# Editing a minibinder against a single-stranded DNA-binding protein

The target is a single-stranded DNA-binding protein from Gemmatimonadota.

Target sequence: MSRCLNKATLIGYLGADPEIRTISSGARVAQFSVGTTRRWEGRDGTPREKTQWHRVLVWDTLPATFGLVEKYLRKGDRVYVEGEIDYRSYETDPGDTRWTTEIKASEVLGAGNAAERDGERPRSTGRQPQAPAQEQVPALPL

Starting binder: GPPTIRVFVPDKNGKIVPVDVPMPPLPGAPPPNAPEGVAEAYYRKNPKDRRIFERRRRLAIEFARVLLSQ

The predicted pose of the binder on its target:
């Protein structure tokens, strides 16, 4: 088997609370989107920005990481994610093939404010990016 | 709350401040609040877990630096 490297690293914000699914085999997967914002100056001097959303999966084959995501990650939390890039296709109807890009996480370091939320009042800090609505994508078995 | 690792990183003004970064636990490893020598003794006897922990500590530092630069 040839050796290769497939690695992505993301630091960003969760767009919504993680979604937990159980597939037919009984395996569980946590799904969430991580938003990353790039800012630059246009040639005319105008400030520009672009937010991209990355679909992340954490399978229960990593039970400690899955537990962190399931129990503690919430919309708006900052997160560190490391994993591998996976391109998947699926059909919505016969002949209607859709493609998605996913990050199968191997490391997740968590929410900077999770401990504070457990015992504190809601924070009054600034705004967080808003995620676009996400297409529903079926989880594939491991 | 989740188990956390405390790292010390410069904020946007260059002041070194602590940041607590939630991380997945290592099965069998002592918690972050274990008595001082317990963690050292464990990792001395468990070098594979030490490597995982040290790598995660470096990732936590990288994450914390980004958190404070924004």
């Amino acid at each position: 088997m040839s050796r290769c490297l497939n690695k992505a690293t993301l630091i960003g914000y969760l767009g919504a609370d993680p979604e937990i699914r159980t597939i037919s085999s009984g395996a569980r997967v946590a799904q969430f989107s991580v938003g990353t914002t790039r800012r630059w100056e246009g040639r005319d001097g105008t400030p520009r920005e672009k937010t991209q959303w990355h679909r992340v999966l954490v399978w229960d084959t990593l039970p400690a990481t899955f537990g962190l995501v399931e129990k503690y990650l919430r919309k708006g939390d900052r997160v560190y994610v490391e994993g591998e890039i996976d391109y998947r296709s699926y059909e919505t109807d016969p002949g209607d093939t859709r493609w998605t890009t996913e990050i199968k996480a191997s490391e997740v370091l968590g929410a900077g404010n999770a401990a504070e939320r457990d015992g504190e009042r809601p924070r009054s800090t600034g705004r967080q990016p808003q995620a676009p609505a996400q297409e529903q994508v079926p989880a594939l078995p491991l | 709350g989740p188990p956390t690792i405390r790292v010390f990183v410069p904020d946007k003004n260059g002041k070194i401040v602590p940041v607590d970064v939630p991380m997945p636990p290592l099965p069998g490893a002592p918690p972050p609040n274990a008595p001082e020598g317990v963690a050292e003794a464990y990792y001395r006897k468990n070098p594979k877990d030490r490597r995982i922990f040290e790598r995660r500590r470096r990732l936590a530092i990288e994450f914390a630096r980004v958190l404070l630069s924004q």

All structures and binding effects described here are computed predictions, not measurements.

## Alanine 60 to valine

Ala60, in the binder's second helix, just grazes target Leu109. Relative to the starting design, our first baseline, would valine be expected to raise or lower binding?

Prediction: Lower it, most likely.

No reliable bound structure emerges, and the baseline stands. There may be too little room here for a branched side chain.

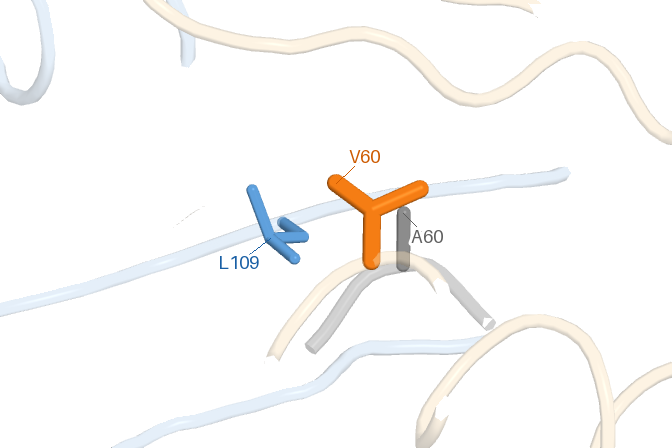
Alanine 60 to valine, with the old side chain gray, the new one orange and target Leu109 blue. The close-ups each come from a single predicted structure, whose polar contacts are dashed; the text follows the consensus of the predictions, so the two can differ.

## Alanine 60 to threonine

If the same alanine beside target Leu109 becomes threonine, would you expect a stronger or weaker binder?

Prediction: Much weaker.

This candidate cannot be placed on the target with confidence. Threonine branches like valine, which helices tolerate poorly, and its polar hydroxyl may add a further cost. Ala60 stays.

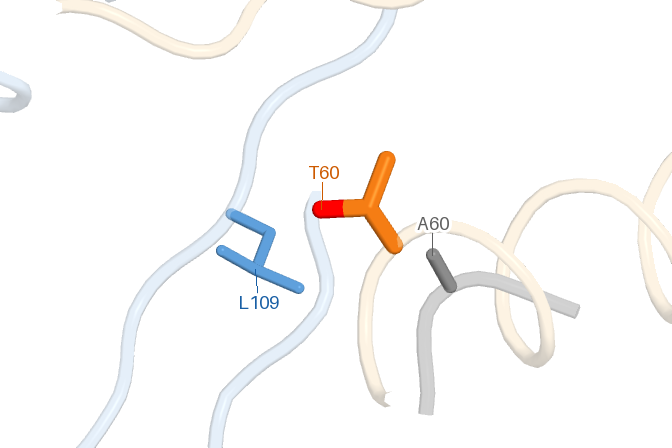
Alanine 60 to threonine, beside target Leu109.

## Leucine 67 to aspartate

Leu67, late in the binder's second helix, rests against target Arg78. What is the net effect of aspartate here?

Prediction: A large net loss in binding.

Opposite charges might pair, but no dependable complex is predicted. Leucine's nonpolar contact with the long arginine side chain is probably worth more, and it is retained.

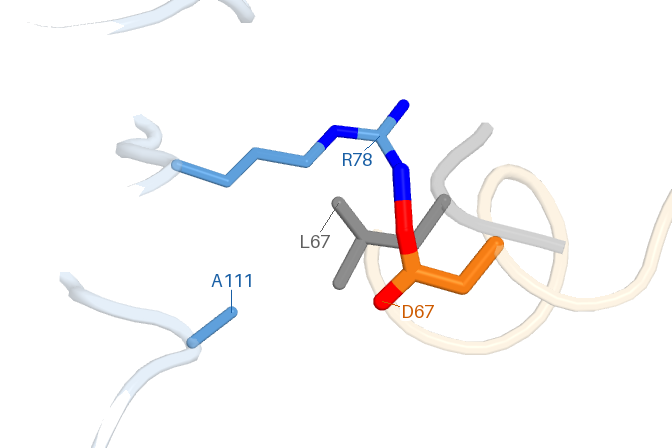
Leucine 67 to aspartate, with target Arg78 and Ala111.

## Arginine 55 to tryptophan

On the same helix, binder Arg55 forms a salt bridge with target Glu82, close to the target's positively charged Lys7. Does a tryptophan variant bind more tightly than the baseline?

Prediction: No; binding is expected to be far weaker.

The bound arrangement becomes uncertain. Losing the salt bridge and adding a bulky ring probably outweigh any relief from charge repulsion. Arg55 stays.

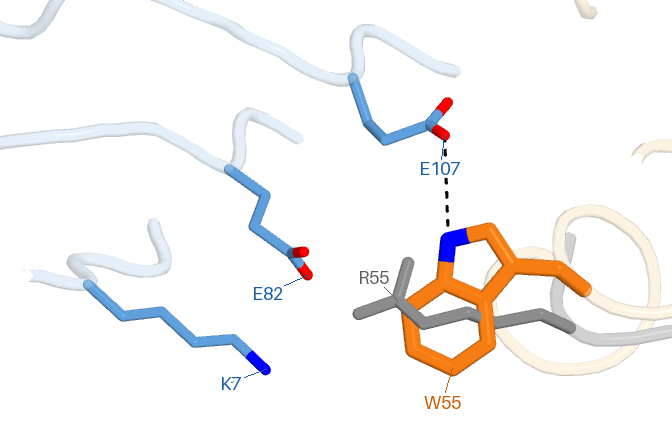
Arginine 55 to tryptophan, with target Lys7, Glu82 and Glu107.

## Proline 24 to arginine

Pro24, in a binder loop, sits against the target's helical residues Ala64, Thr65 and Leu68. Would arginine raise or lower binding?

Prediction: Most likely lower it sharply.

No trustworthy complex results, and the edit is dropped. A long, charged side chain seems poorly suited to this largely nonpolar patch.

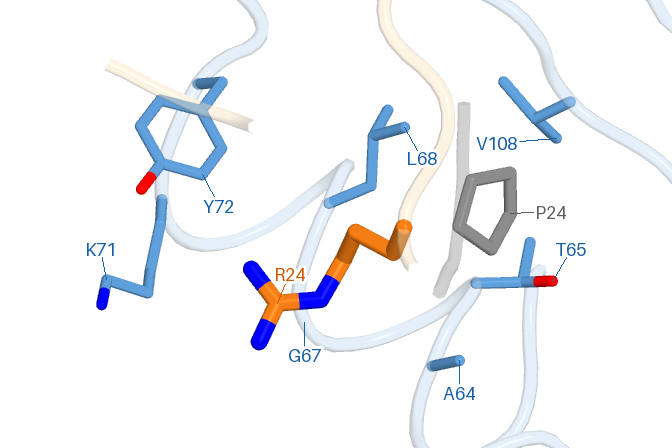
Proline 24 to arginine, with target residues including Ala64, Thr65 and Leu68.

## Proline 31 to methionine

Binder Pro31 lies in a loop and makes no lasting contact with the target. Would methionine give a stronger or weaker binder?

Prediction: Stronger.

Methionine makes no lasting contact either, so the contacts do not explain the gain. This candidate becomes the baseline.

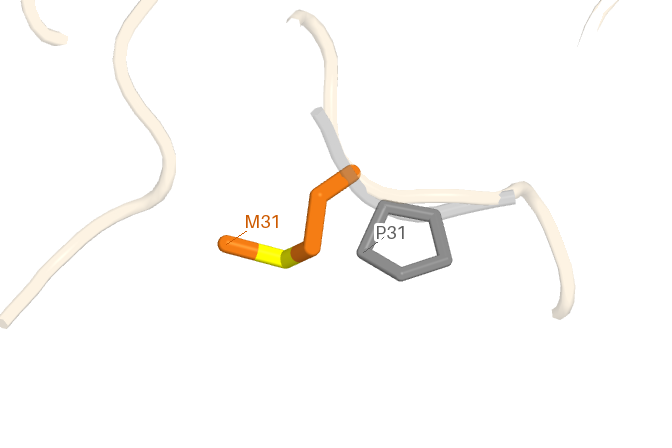
Proline 31 to methionine, with no target residue near enough to show.

## Proline 24 to phenylalanine

In this baseline, binder Pro24 touches target Ala64 and Thr65. What is the net effect of phenylalanine?

Prediction: A net loss in binding.

The ring reaches target Ala64, Gly67, Leu68 and Tyr72. However, binder Pro22 loses its backbone hydrogen bond to target Gly110, and binder Pro25 leaves target Ala64. Accommodating the ring may displace the neighbouring backbone. Pro24 stays.

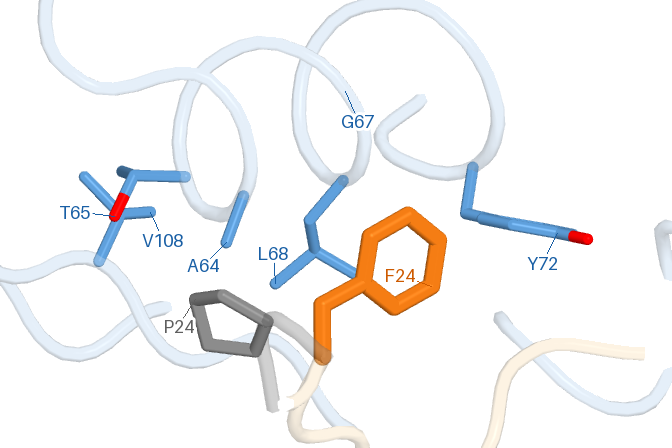
Proline 24 to phenylalanine, with target residues including Ala64, Gly67, Leu68 and Tyr72.

## Valine 21 to alanine

Val21, on the binder's second strand, leans on target Leu109. Does the alanine variant bind more tightly?

Prediction: No; modelled binding is much weaker.

The binder's placement becomes unreliable. Removing two methyl groups probably costs hydrophobic contact, and alanine also favors strands less than valine does. Val21 is kept.

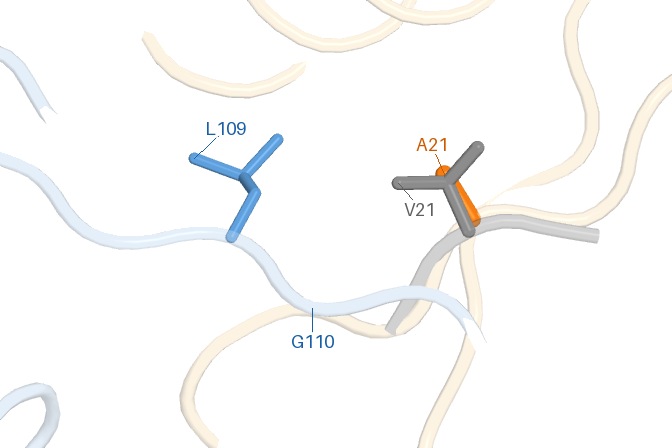
Valine 21 to alanine, with target Leu109 and Gly110.

## Phenylalanine 63 to tryptophan

From the binder's second helix, Phe63 nestles among target strand residues Ile11, Arg78, Val79, Tyr80, Leu109, Gly110 and Ala111. Would tryptophan raise or lower binding?

Prediction: Most likely lower it greatly.

No convincing bound structure emerges. The site appears to fit a phenyl ring closely, leaving little room for a larger indole. The baseline stands.

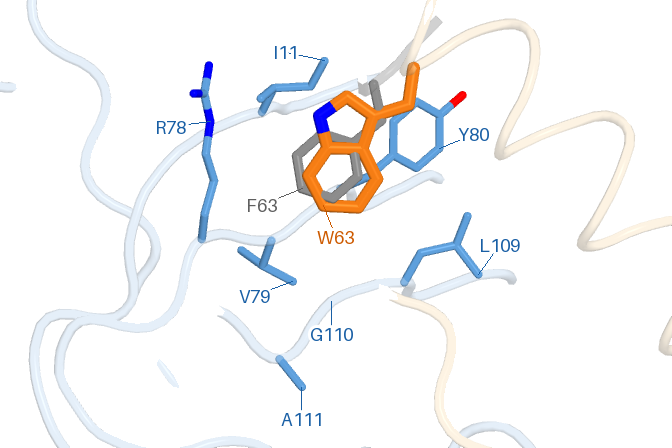
Phenylalanine 63 to tryptophan, with target residues including Ile11, Arg78, Tyr80 and Leu109.

## Proline 24 to threonine

If binder Pro24, against target Ala64 and Thr65, becomes threonine, is the result a stronger or weaker binder?

Prediction: Far weaker.

The complex is uncertain and the edit is discarded. Threonine is small, so bulk alone cannot explain the losses here. Proline's ring may hold the loop in a shape that fits the target.

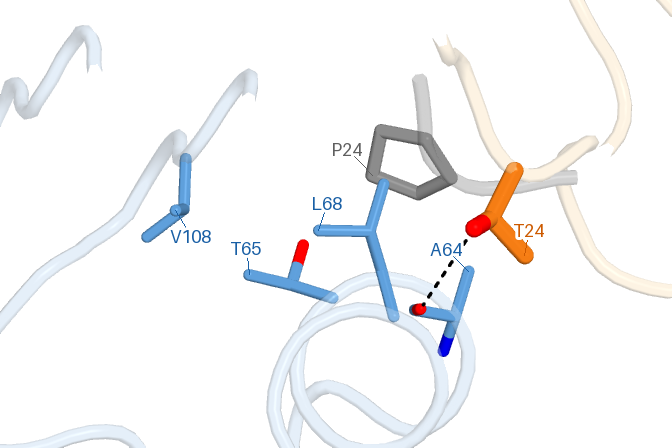
Proline 24 to threonine, with target Ala64, Thr65, Leu68 and Val108.

## Lysine 45 to alanine

Lys45, in the binder's first helix, has no consistent target contact. What is the net effect of alanine?

Prediction: A net gain in binding.

Alanine has no consistent contact either, and binder Arg55 loses a salt bridge it had formed with target Glu107. The contacts leave the gain unexplained, though alanine may stabilize the helix. Ala45 joins Met31 in the baseline.

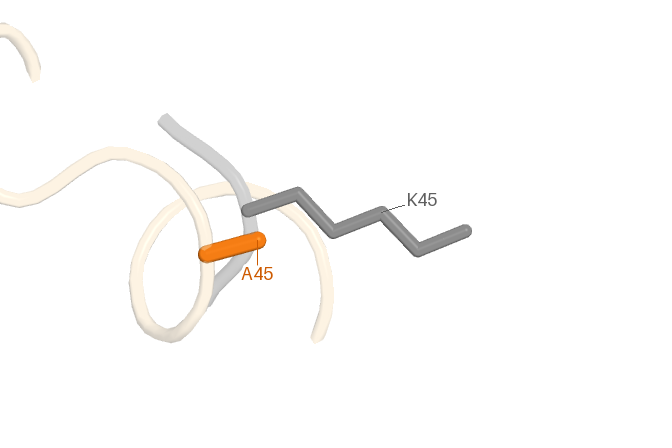
Lysine 45 to alanine, with no target residue close enough to draw.

## Proline 24 to threonine, with Ala45 present

Binder Pro24 now touches target Ala64, Thr65 and Leu68. Does the threonine variant bind more tightly than this baseline?

Prediction: No; binding is again expected to be far weaker.

Its position on the target remains doubtful, consistent with a need for proline's rigidity in both backgrounds. Pro24 stays.

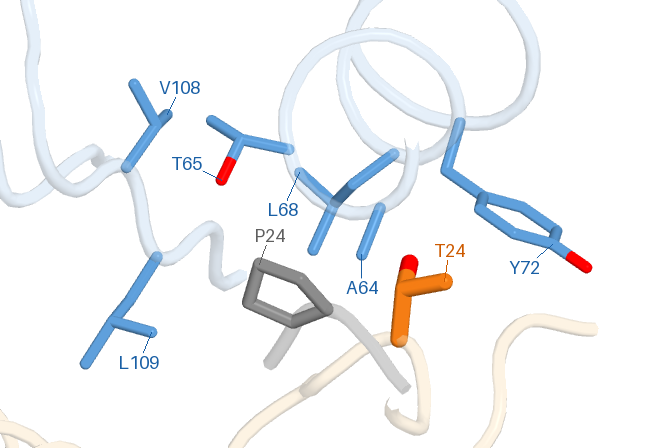
Proline 24 to threonine, with target residues including Ala64, Thr65, Leu68 and Tyr72.

## Arginine 56 to lysine

Arg56, in the binder's second helix, both lies against target Glu107 and forms a salt bridge with it. Would lysine raise or lower binding?

Prediction: Most likely lower it substantially.

Lysine keeps the bridge but loses the packing. Binder Arg55 and Leu59 pick up contacts with Glu107, while binder Pro2 leaves target Leu68. Charge alone seems insufficient, and Arg56 stays.

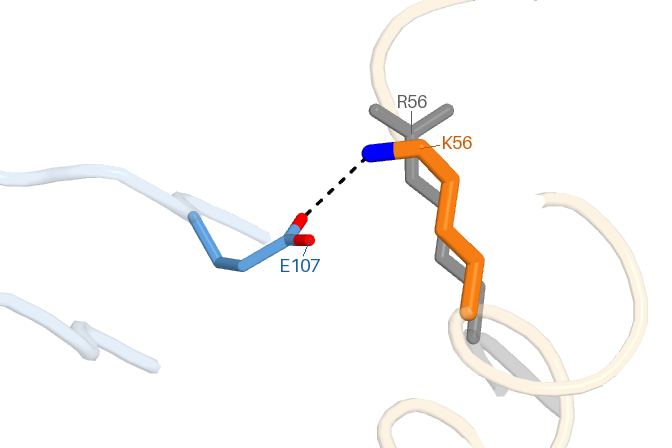
Arginine 56 to lysine, beside target Glu107.

## Arginine 56 to leucine

If leucine replaces the same arginine facing target Glu107, is the binder stronger or weaker?

Prediction: Weaker.

Leucine only brushes target Glu107 and Leu109. Binder Arg55 gains a salt bridge to Glu107, and binder Leu59 settles against both target residues, perhaps explaining why the loss is smaller than with lysine. Neither replacement combines packing with charge as arginine does, and the baseline stands.

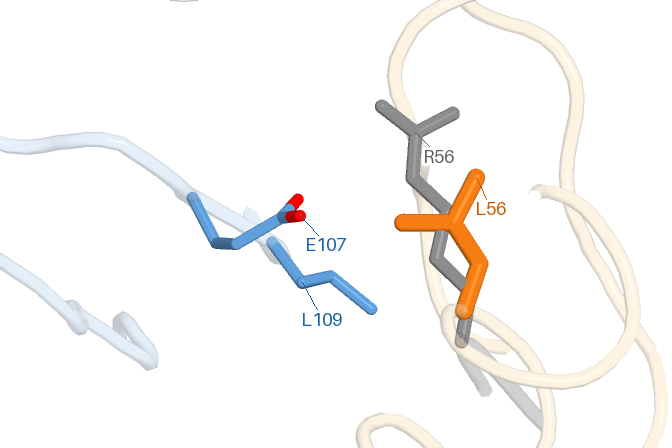
Arginine 56 to leucine, with target Glu107 and Leu109.

## Proline 2 to tryptophan

Pro2, in the binder's N-terminal loop, touches target Leu68, Tyr72 and Ala114. What is the net effect of tryptophan?

Prediction: A large net loss in binding.

Tryptophan contacts target Gly67, Leu68, Lys71 and Tyr72 but not Ala114, and binder Pro22 also reaches Tyr72. These contacts do not readily explain so large a loss. Pro2 is kept.

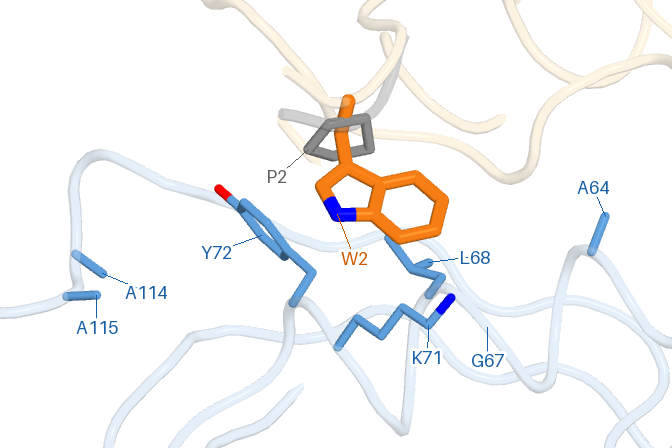
Proline 2 to tryptophan, with target residues including Gly67, Leu68, Lys71 and Tyr72.

## Phenylalanine 63 to asparagine

Binder Phe63 now sits against target Ile11, Arg78, Val79, Tyr80 and Gly110. Does the asparagine variant bind more tightly?

Prediction: No; computed binding is far weaker.

No reliable complex appears. A small polar amide probably cannot replace the ring's broad nonpolar surface. Together with the tryptophan result, this suggests a site selective for size and shape. Phe63 stays.

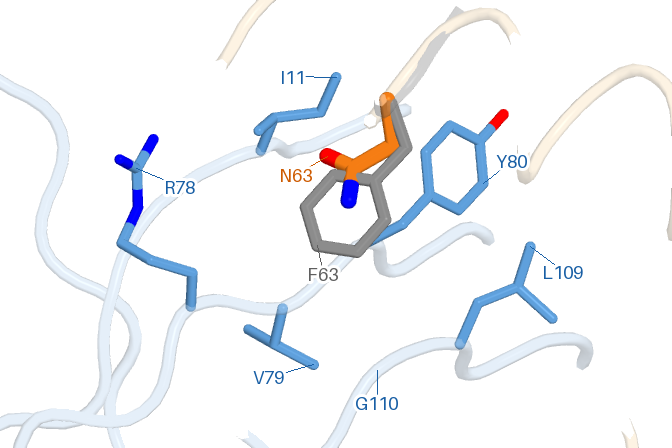
Phenylalanine 63 to asparagine, overlaid on the earlier design's pose, with target residues including Ile11, Arg78 and Tyr80.

## Proline 22 to tryptophan

Pro22, on the binder's second strand, touches target Gly110 and shares a backbone hydrogen bond with it. Would tryptophan raise or lower binding?

Prediction: Most likely raise it greatly.

Tryptophan preserves the hydrogen bond and spreads across target Leu73, Asp77, Gly110, Ala111 and Gly112. Covering surface that proline cannot reach probably outweighs the lost contact between binder Pro2 and target Leu68. Trp22 enters the baseline.

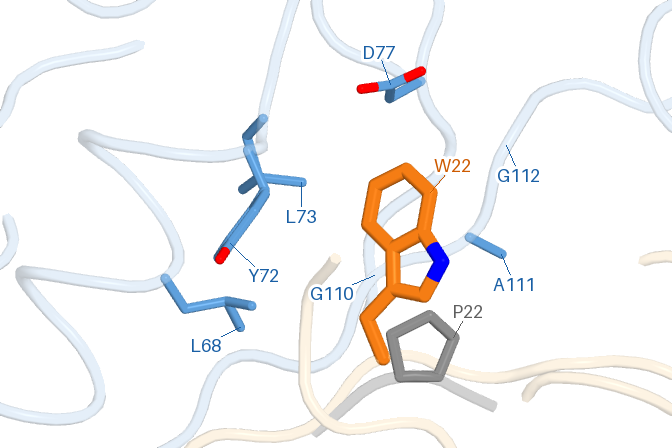
Proline 22 to tryptophan, with target residues including Leu73, Asp77, Gly110, Ala111 and Gly112.

## Arginine 65 to lysine

Arg65, in the binder's second helix, has no persistent target contact. Would lysine give a stronger or weaker binder?

Prediction: Neither; comparable to before.

Lysine keeps the charge and likewise finds no steady partner on the target, which probably explains the similar result. The edit is not carried forward.

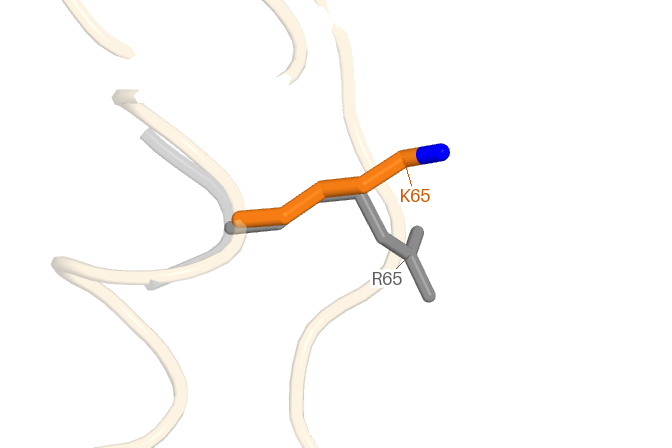
Arginine 65 to lysine, with no target residue near enough to show.

## Proline 22 to tryptophan, proline 31 to methionine and lysine 45 to alanine

The best design carries these three edits. It is confidently modelled on the target and predicted to bind far better than the start.

Final binder: GPPTIRVFVPDKNGKIVPVDVWMPPLPGAPMPNAPEGVAEAYYRANPKDRRIFERRRRLAIEFARVLLSQ

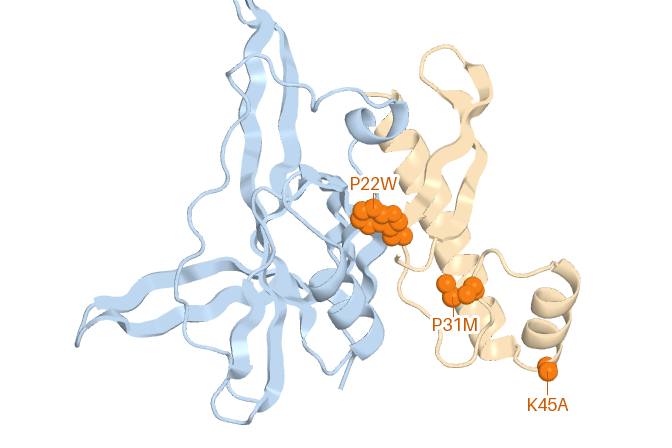
The final complex, with the target pale blue, the binder pale orange and the changed side chains as orange spheres.

The predictions favor a binder that covers the target's strands with well-fitted nonpolar side chains: phenylalanine at binder position 63, valine at 21, leucine at 67, and tryptophan at 22 with its backbone bonded to target Gly110. They also favor arginines at 55 and 56, paired with target Glu82 and Glu107, and prolines at 2 and 24 against the target's helical surface. Binder Met31 and Ala45 are preferred without any steady contact.

They disfavor valine or threonine in place of alanine at 60, aspartate at 67, trimming Val21, replacing Pro24 or Phe63, and exchanging Arg56 even for lysine. Added bulk depends on location: tryptophan is predicted to help greatly at 22 but to cost heavily at 2, 55 and 63.